# Designing a minibinder for a Nudix hydrolase domain-containing protein

The target is a Nudix hydrolase domain-containing protein.

Target sequence: MIHNLRRAWEDVILPIWQRPKRVQVAALCYRETPLGKEVLLITSRDTGRWIVPKGWPIDGLDGAGTALQEAWEEAGVSKADIEAEPIGFYDYDKRLTDGMTTPVIAQVYLIRVRHIKDDYPEVELRKRRWMTPTSAAELVSEPDLKEILLNL

Starting binder: QKYKLDMDNPEDVERYIRANERAARNSSDGGDLRRAERRLRVLRRLLPRVLRRRRRRRRRRRRQ

The predicted pose of the binder on its target:
């Protein structure tokens, strides 16, 4: 008895633009200084690249709540305000454990930081750094994220 | 509409505990479960400190 398992994409090679993207939540953390805005970047655990805090949606939280949890865990943001809606999006290819990649769209939430702590969950796993939006745009890899940063 | 985070606010910490408890119960992937459990260990250590701070604030207000 053959079920509809073959409706799958193996029998019809789906064009890449028809594959659903997994959604992540990204936290664009900033502060105001007398010289303008600064954003908080962190290093990725895999390659040490500069990124914004991000992760998968958490069941029971909305996107803003997820972004705040990621900012706390990965960057030590302990007091902040956040808009309910994302300010933008960027795409990237996430490497999976089997070596394949999957397309991800990251929804970017703007977070105004009031306080960071030095003791936070991932302090020993990542570096963090305040920098200008222009410097951050030079360091991150994703074109749409560079654009978001440059328009802050 | 804006949201606030304050990791010194026990209601915020409790909200995150509940969310991660739900994520652990609903997990179909061992990686997701391990992440939720790690988060819960951190949050559960934090909550007693936050509650003690609230009790100190309430005692000060009642003395006034």
């Amino acid at each position: 008895m053959i079920h509809n398992l073959r409706r799958a994409w193996e029998d019809v090679i789906l064009p890449i633009w028809q594959r659903p993207k997994r959604v992540q939540v990204a936290a664009l953390c900033y502060r105001e200084t007398p010289l303008g805005k600064e954003v908080l970047l962190i290093t990725s655990r895999d390659t040490g690249r500069w990124i914004v805090p991000k992760g998968w949606p958490i069941d029971g939280l909305d996107g803003a709540g997820t972004a705040l949890q990621e900012a706390w865990e990965e960057a030590g943001v302990s007091k902040a305000d956040i808009e309910a809606e994302p300010i933008g999006f960027y795409d990237y290819d996430k490497r999976l454990t089997d070596g394949m990649t999957t397309p991800v769209i990251a929804q970017v939430y703007l977070i105004r930081v009031r306080h960071i702590k030095d003791d936070y969950p991932e302090v020993e796993l990542r570096k963090r750094r305040w920098m200008t939006p222009t410097s951050a745009a030079e360091l991150v890899s994703e074109p749409d994220l560079k654009e978001i940063l440059l328009n802050l | 509409q804006k949201y606030k985070l304050d990791m010194d606010n026990p209601e915020d910490v409790e909200r995150y505990i509940r969310a991660n408890e739900r994520a652990a119960r609903n997990s179909s992937d061992g990686g997701d479960l391990r992440r939720a459990e790690r988060r819960l260990r951190v949050l559960r250590r934090l909550l007693p400190r936050v509650l003690r701070r609230r009790r100190r604030r309430r005692r000060r207000r009642r003395r006034q």

Every structure and outcome here is a computer prediction, untested by experiment.

## The first helix and the loop after it

Problem: The binder's Ala19 rests against target Leu61. What does A19G do?

Solution: Predicted affinity falls sharply, and no reliable pose emerges. This arrangement may need the methyl group for packing or helix stability.

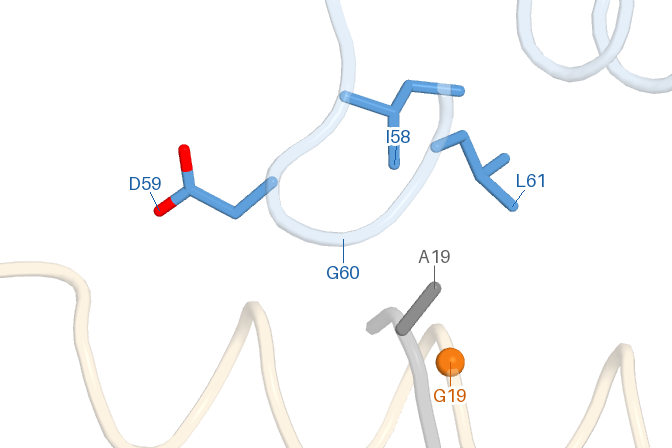
A19G near target Ile58 through Leu61, with the old side chain gray, the new one orange and target residues blue. Throughout, dashed lines are the polar contacts of just the one model drawn; only those that persist from model to model count as bonds in the text.

Problem: Binder Ser27, in a loop, makes no lasting target contact. Does S27A matter?

Solution: The edit is predicted to be helpful and joins the baseline. Ala27 makes no lasting contact either, but binder Arg22 now meets target Gly60, so the effect may be indirect.

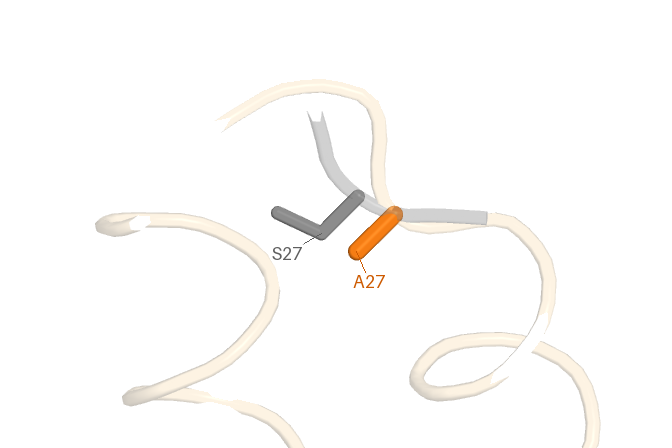
S27A, with no target residue near enough to draw.

## The strand and the helix faces

Problem: Binder Lys4 forms a salt bridge with target Asp81, while Met7 packs against target Trp72 and Ser78 and pairs backbones with the latter. How does K4R with M7Q fare?

Solution: The modelled interaction gets much weaker, with no dependable pose. Polar glutamine may suit Trp72 poorly, but the edits cannot be separated.

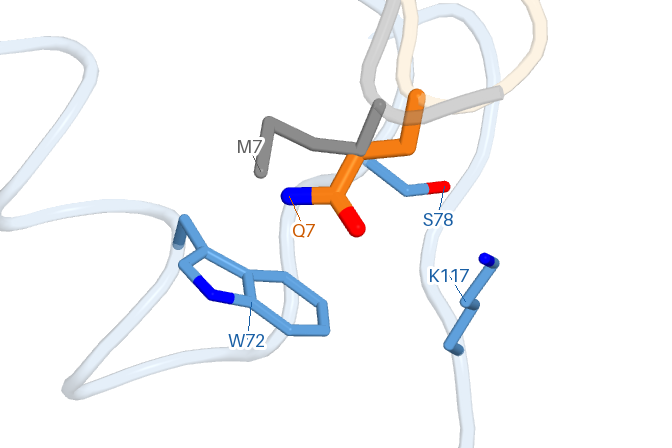
M7Q beside target Trp72, Ser78 and Lys117.

Problem: Binder Arg22 touches target Gly60, and Arg38 grazes target Glu73 and Glu122. What about R22W with R38L?

Solution: This design is far inferior by the score and has no convincing pose. Both edits put hydrophobic groups near acidic surface, and either could be responsible.

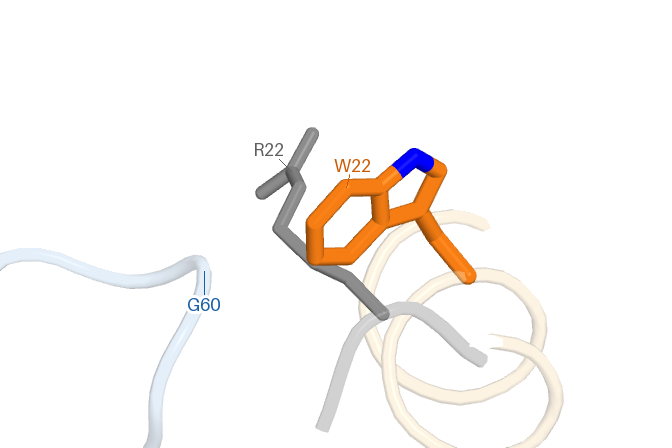
R22W near target Gly60, with the variant laid onto the earlier pose.

Problem: Binder Lys4 pairs with target Asp81, while Arg39 packs against target Ile58 and Glu73 and forms salt bridges with Glu70 and Glu73. What if K4R comes with R39G?

Solution: Predicted affinity is much lower, and the placement is uncertain. Glycine removes those side-chain contacts and may loosen the second helix, though K4R could contribute.

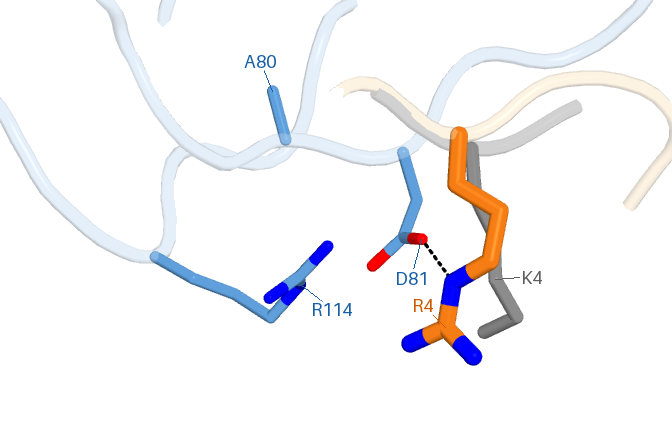
K4R beside target Ala80, Asp81 and Arg114.

Problem: Binder Arg39 offers a positive charge to target Glu70 and Glu73. What happens with R39E?

Solution: The reversal is predicted to be very harmful. Glu39 packs against target Glu73 and Pro121, binder Tyr16 moves from target Leu61 to Trp72, and binder Arg35 pairs with Glu73. However, the new carboxylate sits near target Glu73 and Glu122, which probably repel it.

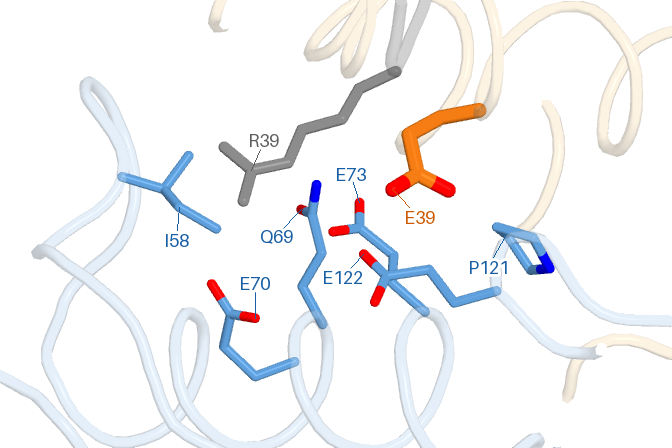
R39E among target Glu70, Glu73, Pro121 and Glu122.

Problem: Binder Asn20 hydrogen-bonds to target Gln69. What does N20V do?

Solution: Predicted affinity drops steeply. Val20 holds no steady contact, and binder Arg38 ends up near the like-charged target Arg45. The lost hydrogen bond may be part of the cost.

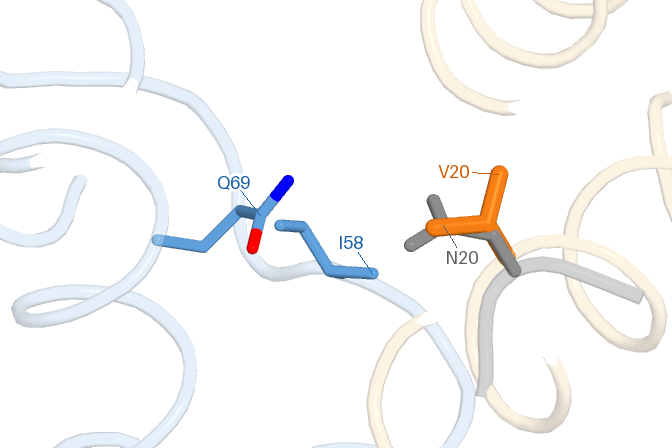
N20V near target Ile58 and Gln69.

Problem: Binder Arg39 still bridges to target Glu70 and Glu73. How does R39N compare?

Solution: The modelled interaction gets much stronger, making this the baseline. Asn39 hydrogen-bonds to target Glu73 and packs against Pro121. The pose shifts: binder Tyr16 leaves target Leu61 and Gly65 for Trp72 and the Gln69 backbone, and binder Arg35 pairs with Glu73. R39E made those same exchanges, so asparagine's advantage is probably that it allows them without adding negative charge.

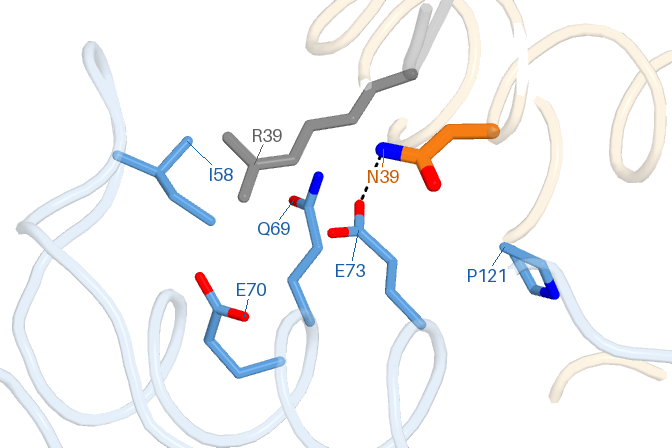
R39N among target Gln69, Glu70, Glu73 and Pro121.

Problem: Binder Asp6, in the strand, lies against target Lys79. What comes of D6L?

Solution: Predicted affinity is far lower, with no trustworthy pose. An acidic side chain likely complements the lysine in a way leucine cannot.

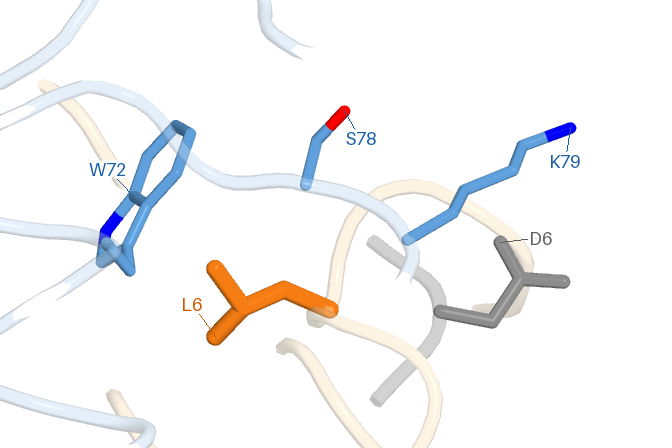
D6L near target Trp72, Ser78 and Lys79, with the variant laid onto the earlier pose.

Problem: Binder Ala19 now only brushes target Gln69, and Arg55 has no regular target contact. What do A19G and R55A do together?

Solution: Predicted affinity rises, and both edits enter the baseline. Neither new residue makes a steady contact, and binder Arg35 loses a salt bridge to target Glu74, so contacts do not explain the gain. Neither edit can take sole credit. Glycine may be tolerable now because position 19 no longer rests on target Leu61.

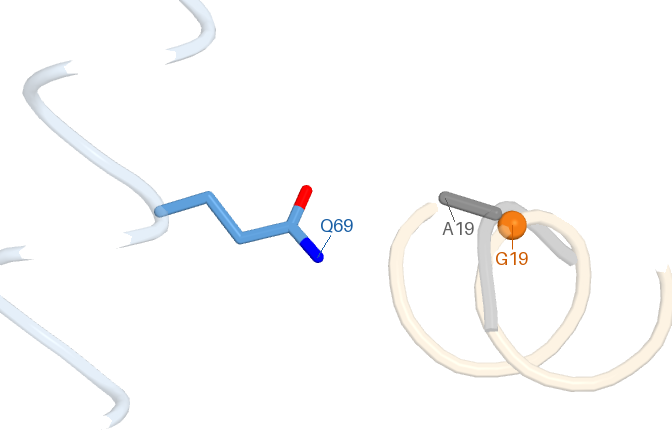
A19G near target Gln69.

Problem: Binder Lys4 now lightly touches target Leu68, Ala80 and Asp81, and Arg22 skims target Asp59. What about K4R with R22K?

Solution: By the score, the pair is far inferior. Arg4 forms a salt bridge with target Asp81 but approaches target Arg114, while Lys22 meets target Gly60. Repulsion from Arg114 is plausible, although K4R is never tested alone.

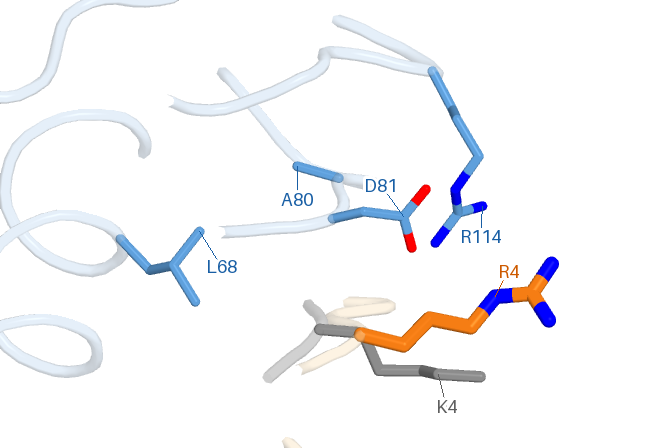
K4R among target Leu68, Ala80, Asp81 and Arg114.

Problem: Binder Asp8 forms salt bridges with target Lys79 and Lys117. What is the effect of D8Q?

Solution: The modelled interaction weakens greatly, leaving no reliable pose. Neutral glutamine cannot form those salt bridges, which suggests the charge helps anchor this loop.

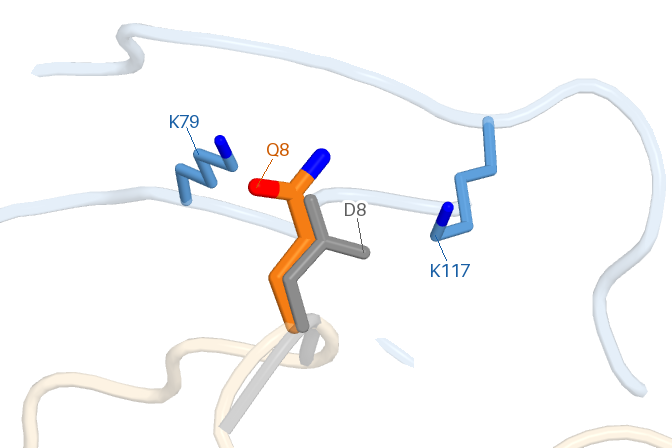
D8Q beside target Lys79 and Lys117, with the variant laid onto the earlier pose.

## Around the target's Trp72 and Gln69

Problem: Binder Tyr16 packs against target Gln69 and Trp72 and hydrogen-bonds to the Gln69 backbone, while Leu46 grazes target Trp72 and Lys117. How does Y16S with L46I fare?

Solution: Together they are predicted to be very harmful. Ser16 hydrogen-bonds to Gln69 and Ile46 packs against Trp72, but binder positions 16 and 42 both lose that tryptophan. The missing ring is a likely cause, though L46I may share the blame.

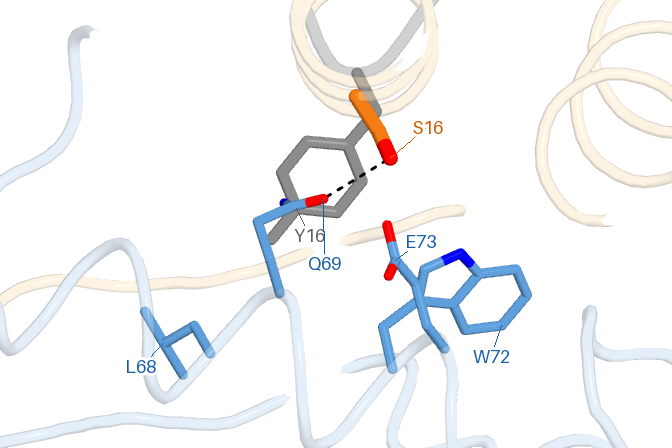
Y16S among target Leu68, Gln69, Trp72 and Glu73.

Problem: Binder Met7 sits against target Trp72 and Ser78, and binder Arg45 forms a salt bridge with target Asp119. What follows from M7F with R45A?

Solution: Predicted affinity plunges, and no credible pose remains. A rigid ring may not fit where flexible methionine does, and alanine cannot keep the salt bridge. Either could account for it.

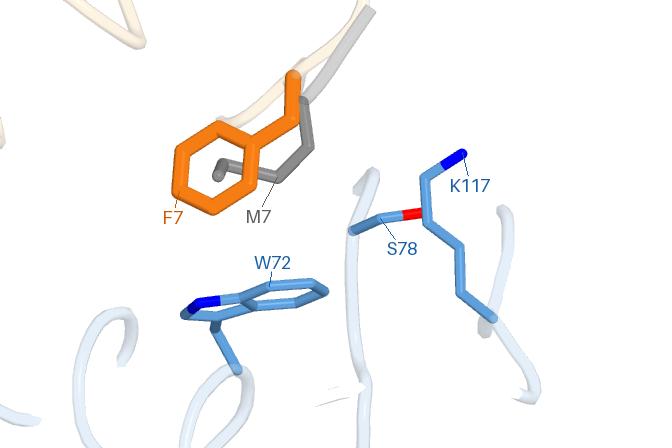
M7F beside target Trp72, Ser78 and Lys117.

Problem: Binder Asn20 now makes only glancing contact with target Gln69 and Glu73. What does N20R change?

Solution: The design is markedly inferior by the score. Arg20 gains a salt bridge with Glu73, so its contacts leave the result unexplained. Taken with N20V, this hints that a compact polar residue fits best.

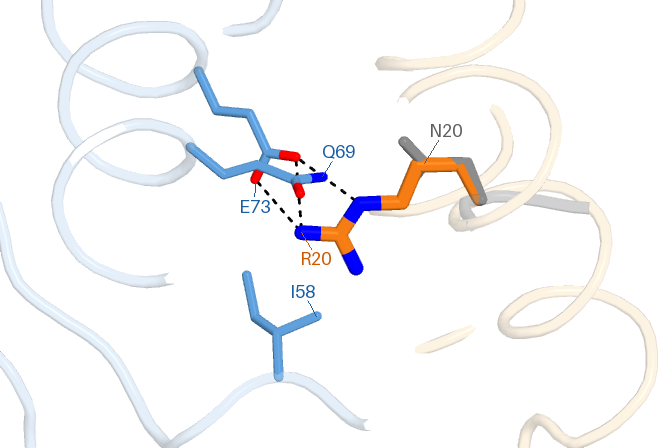
N20R near target Ile58, Gln69 and Glu73.

Problem: Binder Tyr16 lies against target Trp72 and Gln69, hydrogen-bonding to the latter's backbone. What happens with Y16F?

Solution: Predicted affinity is lower. Phe16 keeps both packing contacts but loses the hydrogen bond, suggesting that the hydroxyl contributes alongside the ring.

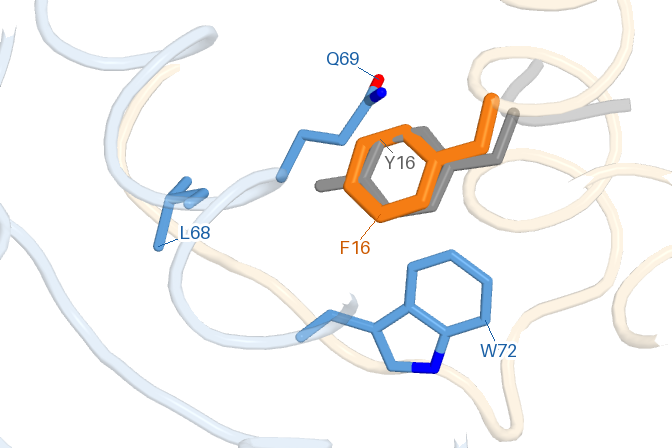
Y16F among target Leu68, Gln69 and Trp72.

## What the target asks of a binder

The best design carries A19G, S27A, R39N and R55A. Its predicted affinity is far higher than the starting binder's, and its interface is modelled with confidence.

Final binder: QKYKLDMDNPEDVERYIRGNERAARNASDGGDLRRAERNLRVLRRLLPRVLRRRARRRRRRRRQ

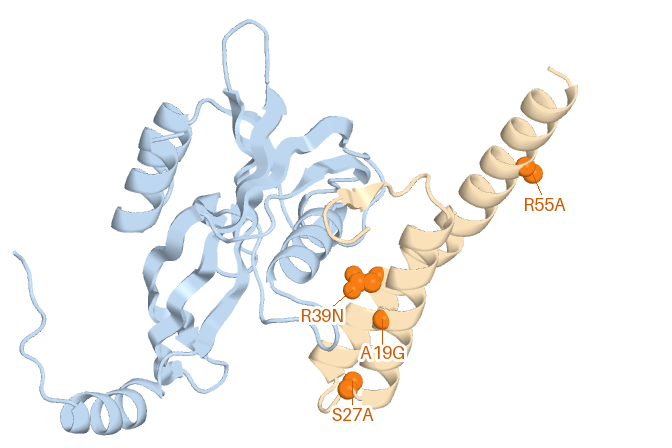
The final complex, with the target pale blue, the binder pale orange and side chains that differ from the start as orange spheres.

The predictions favor an extended segment in which binder Tyr3, Leu5 and Met7 pair backbones with target Ile82, Ala80 and Ser78. Alongside it, they favor acidic side chains at binder position 6, against target Lys79, and position 8, bridging Lys79 and Lys117.

Target Trp72 gathers hydrophobic packing from binder Met7, Tyr16, Val42 and Leu43, with tyrosine preferred at 16 for its additional hydrogen bond. Binder position 39 does best with a neutral hydrogen-bonding side chain facing target Glu73, and position 20 with asparagine. Binder Arg45 supplies a salt bridge to target Asp119, though its value is not tested alone.

The models argue against negative charge at binder position 39, removing the acids at 6 or 8, and valine or arginine at 20. Arginine at 4 and replacements for Met7 also look risky, but that evidence comes only from paired edits.